Side-chain replacements in a nanobody designed against a plasmid stabilization protein

The target was a plasmid stabilization system protein from Hyphomicrobiales, with the sequence: MMIQRLAVVLSEKAITDLEAIAAYILESSGSENIASSFVDRIRDRCQSIGNAPRGGRSRDDIVPGLRAVPFEHSAVIAYTVDDDLVHIVNIFYGGRDYEALMRDAGPSDPS

The binder was a 122-residue nanobody (VHH), whose starting sequence was: QLQLVESGGGLVQPGGSLRLSCEASGFTISTNNMGWYRQAPGKQRELVAFIWVSGITSYADSVKGRFTISRDNAKNTVYLQMNSLRPEDTAIYYCATVELGLGGGLSPLVYWGKGTPVTVSS

Backbone model:
């Protein structure tokens, strides 16, 4: 079976994350347009993961099968691939540089 | 207040099966990522099975196909079904709740149970 473009599903947690991010951006920018534009773009990025599901940085050190991709240096999209679907498990916002996160590799310490 | 209590460990022969249980109190497992870790003598603790809030599961390669994590939200309990056990599965098994993303990264915050010993030997 050839690997093709995979469907992408956002978990309930990822949807809640996006809602919180939109609320934060609206509060800090004062603009519904800025908040909705960011959410639309990151949803598009989530969907595009299905075109290259193995393209994200592996984070097997945290959970087997976990992968991460950066978005606009302001967010990280965390996902897994299971049963030929991409599952977006979390979206983190807070401005850490993607390359810094990937270079630093998550700590092994559970604290 | 928060407590994870593992049970179901014991001595079993190679090829045998065990089912571990982890009853949670003080929090609800349905809204938390849950995992089973193990630590063998002289080795680092490792994650062997994980269940996301969504119900998606992940497994270490060493146990894939033999171990199954599941949960019963009504009983607030997580299970690890271990089949085709091997001597290298001998370890203390810990239930854990795992929170990701605090502090703006993927660094996990893990709360541990007390552990239940599993010995696989003839």
């Amino acid at each position: 079976m050839m690997i093709q473009r995979l469907a992408v599903v956002l978990s309930e947690k990822a949807i809640t994350d996006l809602e919180a991010i939109a609320a934060y951006i609206l509060e800090s920018s004062g603009s519904e347009n800025i908040a909705s534009s960011f959410v639309d773009r990151i949803r598009d990025r989530c969907q595009s993961i299905g075109n290259a599901p193995r393209g994200g940085r592996s984070r097997d050190d945290i959970v087997p099968g976990l992968r991460a991709v950066p978005f606009e240096h302001s967010a990280v999209i965390a996902y897994t691939v299971d049963d030929d679907l991409v599952h977006i498990v979390n979206i983190f916002y807070g401005g850490r540089d993607y390359e810094a996160l990937m270079r630093d590799a998550g700590p092994s310490d559970p604290s | 207040q928060l407590q994870l209590v593992e049970s179901g460990g014991g001595l079993v022969q190679p090829g045998g099966s065990l089912r571990l249980s982890c009853e949670a109190s003080g929090f609800t497992i349905s809204t938390n990522n849950m995992g089973w870790y193990r630590q063998a003598p002289g080795k680092q603790r490792e994650l062997v099975a994980f269940i996301w809030v969504s119900g998606i599961t992940s497994y270490a390669d060493s146990v894939k196909g033999r171990f199954t994590i599941s949960r019963d939200n009504a009983k607030n309990t997580v299970y690890l079904q271990m089949n085709s056990l091997r001597p290298e599965d001998t370890a203390i098994y810990y239930c854990a709740t795992v929170e990701l993303g605090l502090g703006g990264g993927l660094s996990p915050l893990v709360y541990w149970g007390k552990g239940t010993p599993v010995t696989v030997s003839s």

The target site combined a loop bearing Arg59, Ile62, Val63, Pro64 and Leu66, strands bearing Val76, Thr80, His87, Val89, Phe92 and Tyr93, and the helical residues Tyr98 and Leu101. Numbering is sequential along each chain and follows no antibody scheme. Every structure and outcome was computed by a predictive model, and none was measured.

In the starting binder, framework Leu47 and CDR2 Phe50 lay against target Val63. Also in CDR2, Trp52 spanned the target's loop and strands, Ile56 met target His87, and Ser58 hydrogen-bonded to the backbone of target Pro64. From CDR3, Leu100, Leu106 and Pro108 between them covered target Ile62 and Phe92. Each variant was built on, and compared with, the best binder so far, termed the current lead.

(1) By the model's reckoning, the Trp52Phe variant was about as good a binder as the starting design. Although the pose shifted, phenylalanine kept the contacts with target Val63, Leu66, Thr80 and Val89, suggesting that a smaller aromatic ring sufficed for this largely nonpolar patch. Trp52 was retained.

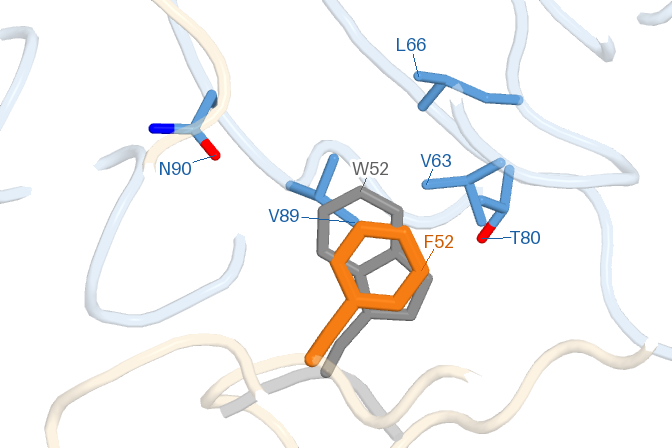
Trp52Phe, with the old side chain in gray, the new in orange, and target Val63, Leu66, Thr80 and Val89 in blue. Each close-up shows one of several predicted models, with close polar atoms joined by dashes; the text follows the consensus of the predictions, so the two can differ.

(2) Applied to the starting design, Ser58Gln + Gly101Arg was predicted to favor binding strongly, and this variant became the current lead. Gln58 preserved the hydrogen bond to target Pro64, and its longer side chain also reached target Val63 and Thr80. Arg101, like the glycine, only grazed target Phe92. In the shifted pose, binder Leu102 met target Phe92 and Leu101, and the backbone of binder Leu106 hydrogen-bonded to target Arg59. Neither replacement could be credited alone.

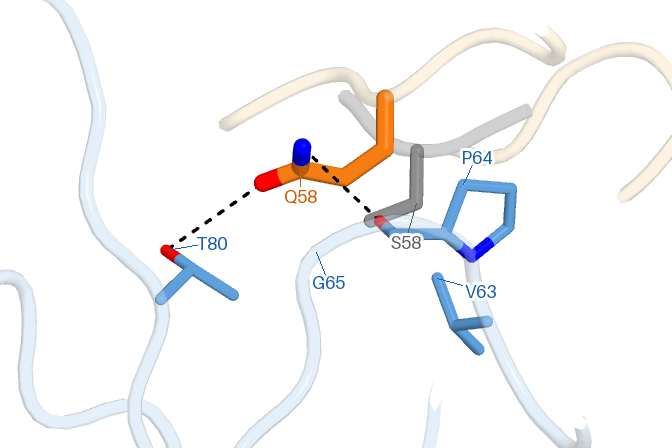
Ser58Gln beside target Val63, Pro64 and Thr80.

(3) For Arg101Asn, the direction of predicted binding was steeply downward. No reliable pose was found for the variant. Since the binder's arginine had merely brushed target Phe92, its contacts did not explain so large a loss.

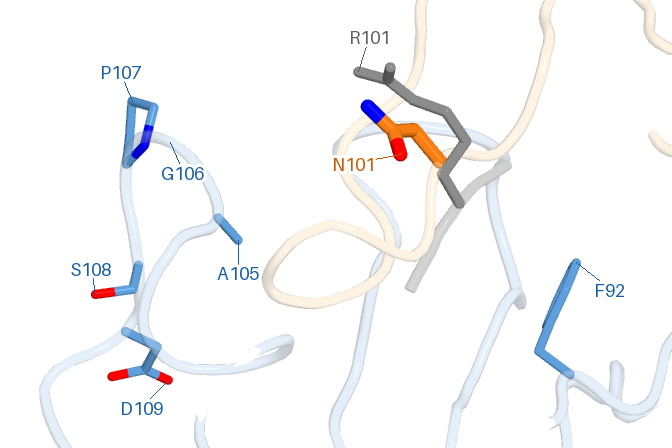
Arg101Asn with target Phe92 and Ala105 to Asp109.

(4) Trp52Arg + Leu109Met greatly reduced modelled affinity for the target, and the pose became uncertain. Arginine would put a charge where the binder's tryptophan had covered target Val63, Leu66 and Val89, a plausible penalty. Binder Leu109 had lacked any consistent contact, but its replacement could also have contributed.

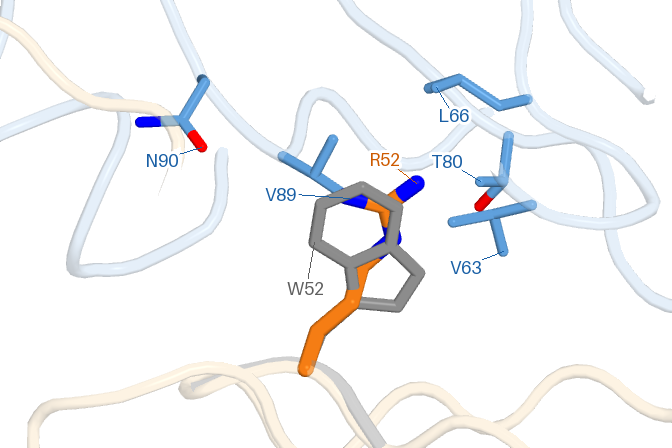
Trp52Arg, overlaid on the earlier pose, with target Val63, Leu66 and Val89.

(5) Computationally, the binder carrying Glu99Asp + Arg101Leu bound far less favorably than the current lead and could not be placed reliably. The pair shortened an acidic side chain and removed a positive charge in CDR3. Neither original residue had engaged the target appreciably, leaving the cause unresolved.

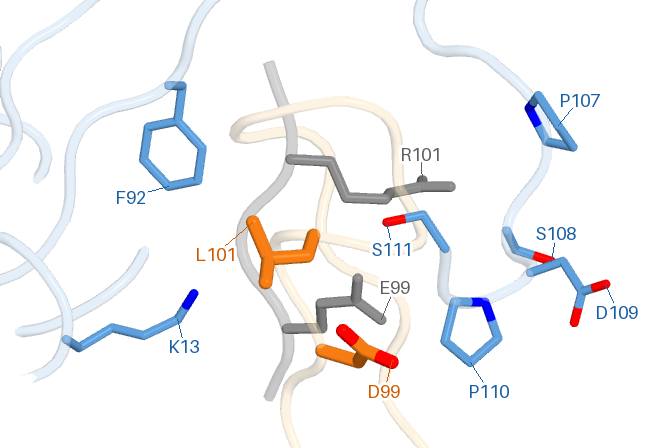
Glu99Asp + Arg101Leu, overlaid on the earlier pose, with target Lys13, Phe92 and Pro107 to Ser111.

(6) The model judged the Leu106Ala variant a much weaker binder, and gave it no dependable pose. Leu106 had lain against target Ile62 and Phe92 while its backbone bonded to target Arg59. Alanine's methyl group was probably too small to bridge those hydrophobic loop and strand residues.

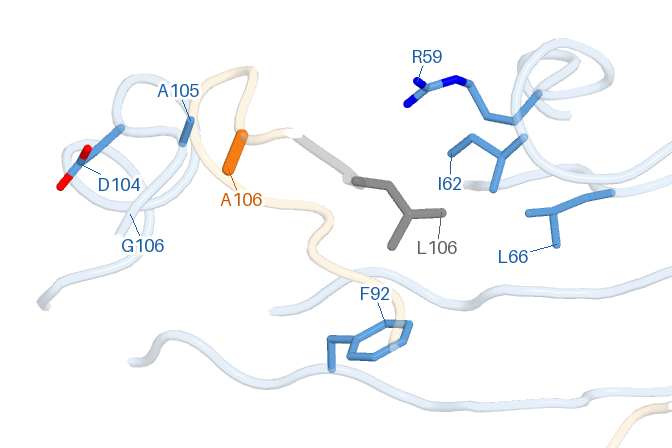
Leu106Ala, overlaid on the earlier pose, with target Arg59, Ile62 and Phe92.

(7) Applied to the current lead, Glu99Asp + Leu109Thr was predicted to disfavor binding heavily, leaving the binder's placement in doubt. Neither original residue had held a steady contact with the target. An effect on CDR3 conformation was conceivable, but this variant alone could not separate the replacements.

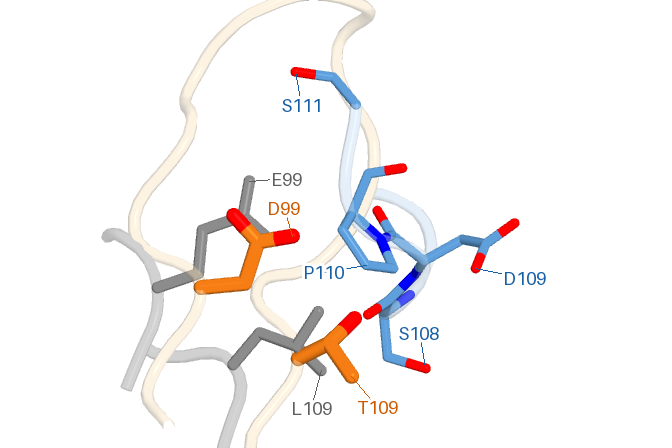
Glu99Asp + Leu109Thr, overlaid on the earlier pose, with target Ser108 to Ser111.

(8) With Glu99Lys + Leu106Tyr, computed binding moved sharply downward, and no trustworthy pose emerged. One replacement reversed a charge in CDR3, while the other put a bulky, hydroxyl-bearing ring where leucine had fitted against target Ile62 and Phe92. Either could have been responsible.

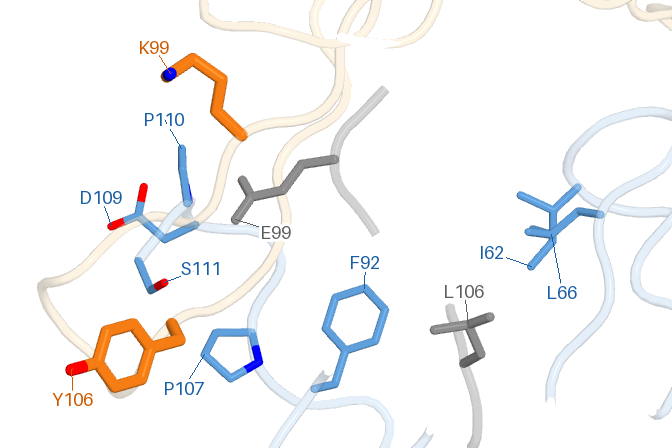
Glu99Lys + Leu106Tyr, overlaid on the earlier pose, with target Ile62, Leu66, Phe92 and Asp109.

(9) The Ser54Lys replacement greatly reduced predicted affinity, and the model could not settle on a pose. Binder Ser54 had only skimmed target Ser11. The long, charged lysine may have been hard to accommodate there, although so light a contact offered little explanation.

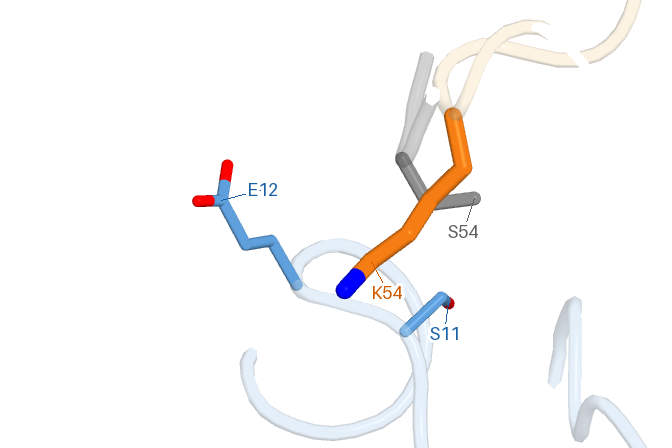
Ser54Lys beside target Ser11 and Glu12.

(10) Computationally, the binder carrying Arg101Phe bound much less favorably than the current lead. Phenylalanine grazed target Phe92 as arginine had, but the pose shifted, separating binder Trp52 from target Thr80 and binder Leu102 from target Leu101. The penalty therefore appeared to be indirect.

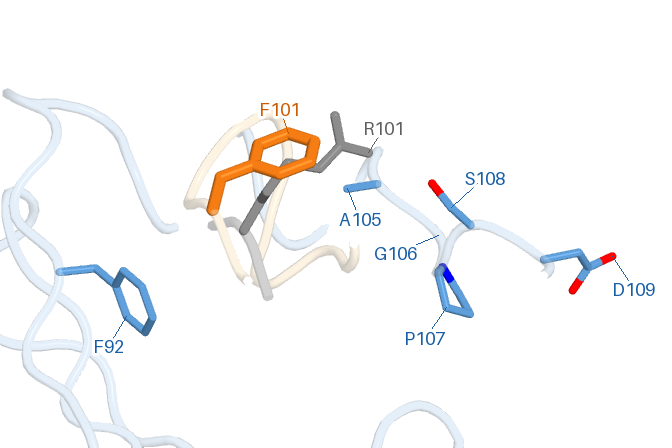
Arg101Phe with target Phe92 and Ala105 to Asp109.

(11) By the model's reckoning, the Arg101Tyr variant bound about as well as the current lead, which was retained. The marginal contact with target Phe92 was unchanged. Since tyrosine matched arginine where phenylalanine, leucine and the shorter asparagine had not, this position may have favored a long side chain with a polar tip.

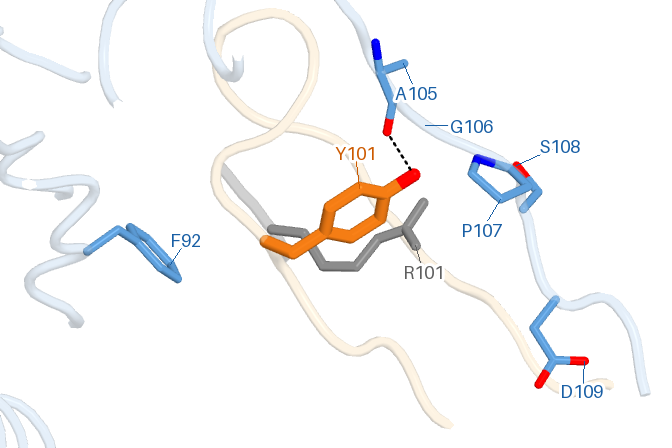
Arg101Tyr with target Phe92 and Ala105 to Asp109.

(12) Introduced together, Phe50Val + Gly105Ser strongly disfavored modelled binding. Val50 still met target Val63, and Ser105 formed a backbone hydrogen bond with target Asp104, whereas glycine had brushed target Leu101 and Met102. In the altered pose, binder Leu100 reached target Leu66, but binder Leu106 lost its bond to target Arg59. Reduced aromatic bulk or loop flexibility may have outweighed the gains.

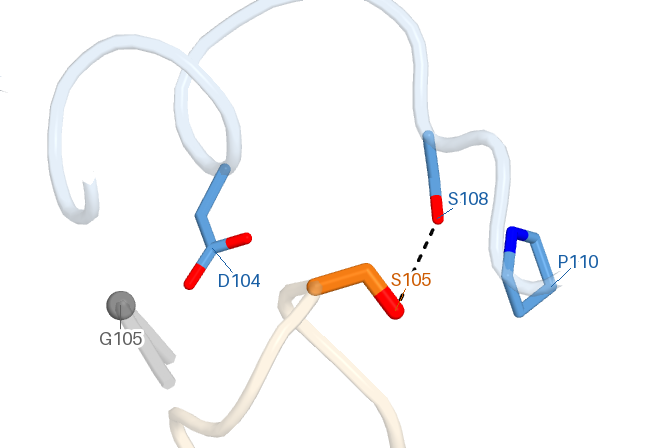
Gly105Ser, with the old binder overlaid on the new pose, near target Asp104, Ser108 and Pro110.

(13) For Ser54Thr + Pro108Tyr, predicted binding fell steeply. Thr54 engaged target Ser11 more fully than serine had, and Tyr108 kept proline's contact with target Ile62. Binder Leu100 also reached that isoleucine, while binder Gln58 left target Thr80. These modest changes did not account for the loss.

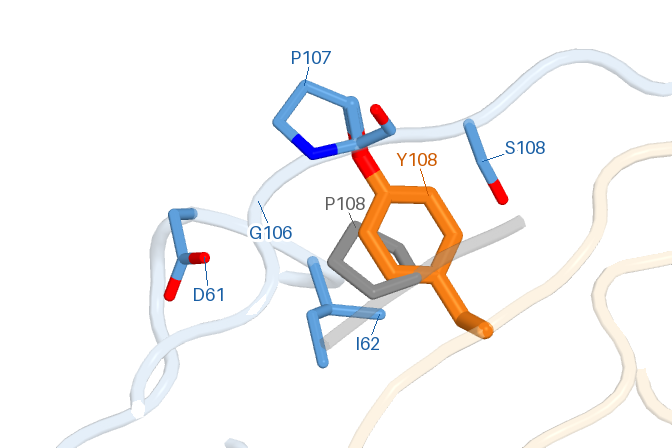
Pro108Tyr near target Asp61, Ile62 and Pro107.

(14) Gln58Arg + Leu106Trp greatly lowered expected affinity. Arg58 exchanged glutamine's contacts with target Val63, Pro64 and Thr80 for a hydrogen bond to the backbone of target Val81 and a salt bridge with target Asp82. Trp106 spread across target Arg59, Ile62, Ala68, Ala78, Phe92 and Leu101, but lacked leucine's backbone bond to the arginine. Broader packing and a charge pair apparently did not compensate for the displaced interactions.

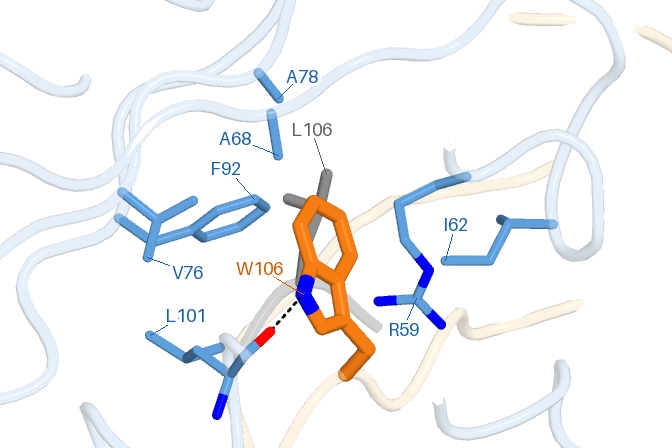
Leu106Trp, with the old binder overlaid on the new pose, among target Arg59, Ile62, Phe92 and Leu101.

(15) Computationally, the binder carrying Phe50Ala + Ile56Leu bound far less favorably, with no convincing pose. Alanine removed the ring that had rested on target Val63, and leucine moved the branch point of the side chain facing target His87. The lost ring seemed the likelier cause, but was not tested alone.

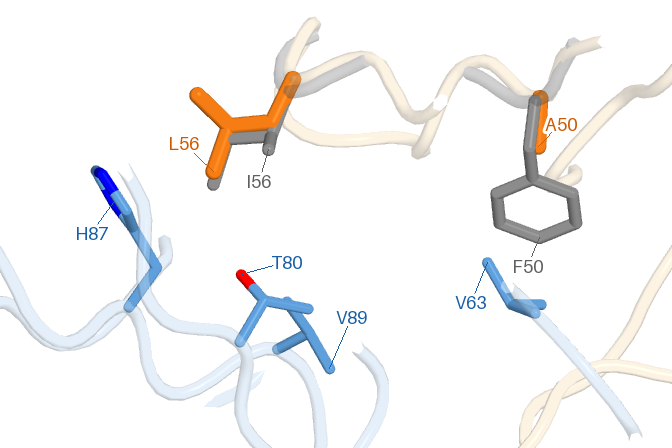
Phe50Ala + Ile56Leu, overlaid on the earlier pose, with target Val63, Thr80, His87 and Val89.

(16) The model rated the Gly104Asp variant about as good a binder as the current lead, and it was not carried forward. The glycine's backbone had hydrogen-bonded to that of target Leu101, whereas aspartate made no consistent contact. Binder Leu102 also parted from target Leu101, suggesting that these interactions with the helix were dispensable.

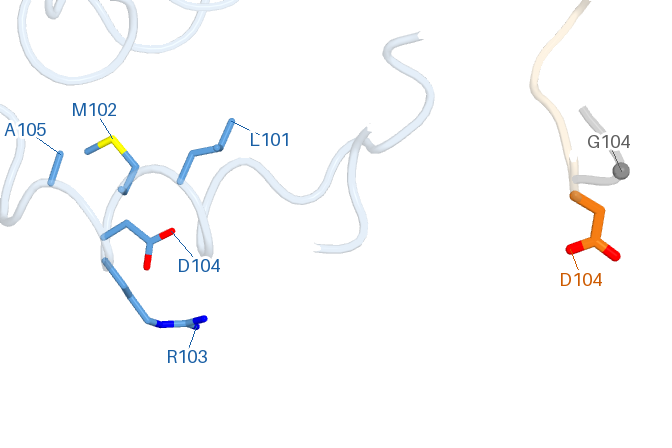
Gly104Asp beside target Leu101 to Ala105.

(17) Applied to the current lead, Ile56His + Pro108Leu was roughly neutral for predicted binding and was not adopted. His56 stayed against target His87 and added a hydrogen bond to target Thr80. Leu108 kept target Ile62 and added Val63, while binder Leu100 gained target Leu66 and Asn90. However, binder Trp52 and Gln58 left target Val63, and the glutamine's bond to target Pro64 disappeared, so gains and losses may have cancelled.

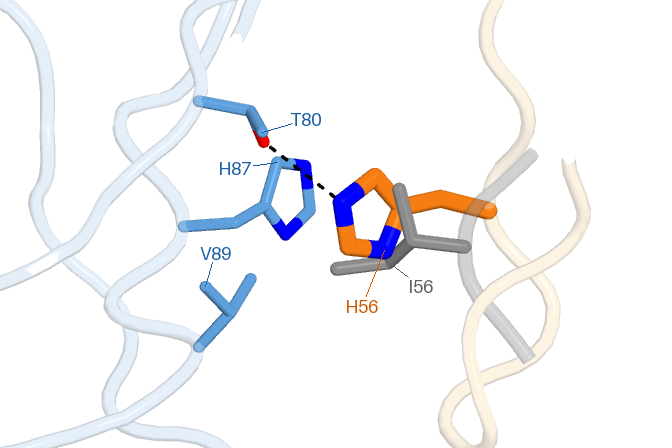
Ile56His beside target Thr80, His87 and Val89.

(18) With Gln58Lys + Leu106Gln, the direction of computed binding was sharply downward, and the pose was unreliable. Lysine replaced the neutral amide bonded to target Pro64, and glutamine brought polarity to the position facing target Ile62 and Phe92. Both plausibly suited these nonpolar surroundings poorly.

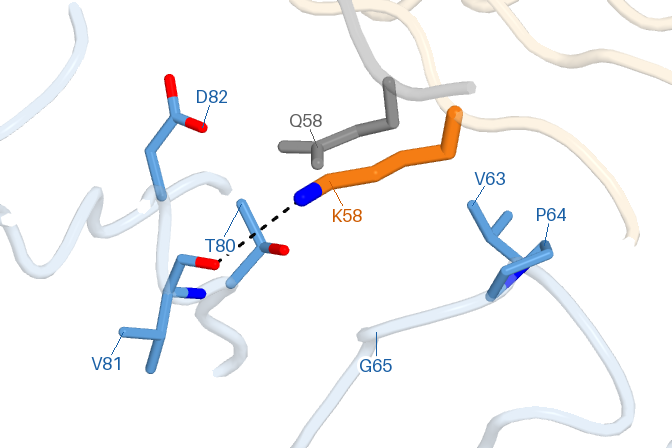
Gln58Lys near target Val63, Pro64, Thr80 and Asp82.

(19) The Leu109Thr replacement enhanced predicted affinity, and this variant became the current lead. Neither side chain held a steady target contact, but binder Leu102 gained target Tyr93 and binder Leu106 gained target Val76, while binder Trp52 lost target Thr80. Threonine may have helped CDR3 settle onto the strands. Variant 7 differed from this one only by Glu99Asp, which implicated that replacement in the earlier loss.

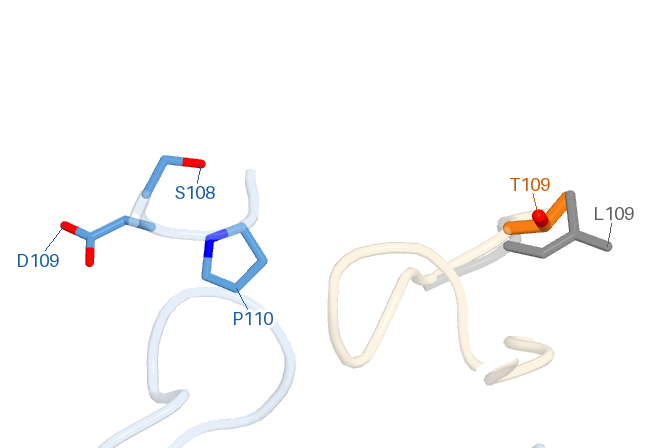
Leu109Thr with target Ser108, Asp109 and Pro110.

The best design overall carried Ser58Gln + Gly101Arg + Leu109Thr. It had a confidently modelled interface and was predicted to bind far better than the starting design. Its sequence was: QLQLVESGGGLVQPGGSLRLSCEASGFTISTNNMGWYRQAPGKQRELVAFIWVSGITQYADSVKGRFTISRDNAKNTVYLQMNSLRPEDTAIYYCATVELRLGGGLSPTVYWGKGTPVTVSS

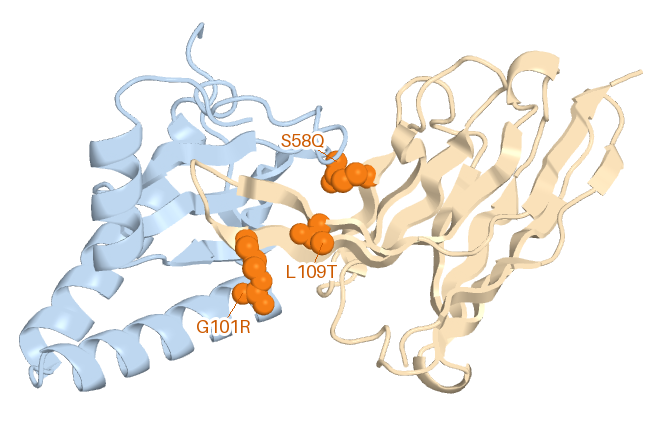
The final complex, with the target in pale blue, the binder in pale orange, and side chains differing from the start as orange spheres.

Taken together, the predictions favored a binder that covered the target's loop and strands with hydrophobic side chains. Around target Val63, this meant binder Leu47, Phe50 and an aromatic residue at position 52, either tryptophan or phenylalanine. Binder Ile56 covered target His87, and Gln58 combined packing with a hydrogen bond to target Pro64. In CDR3, Leu100, Leu102 and Leu106 gathered around target Phe92, Pro108 rested on target Ile62, and the Leu106 backbone bonded to target Arg59. Binder positions with little direct contact also mattered: the model preferred glutamate at 99, arginine or tyrosine at 101, and threonine at 109.

The predictions most clearly disfavored lysine at binder position 54, aspartate at 99, alanine at 106, and asparagine, phenylalanine or, less certainly, leucine at 101. Smaller residues at 50, positive charges at 52 or 58, and bulky or polar residues at 106 also fared poorly, though only in paired replacements, as did serine at 105 and tyrosine at 108. Added contacts alone were no assurance of better predicted binding.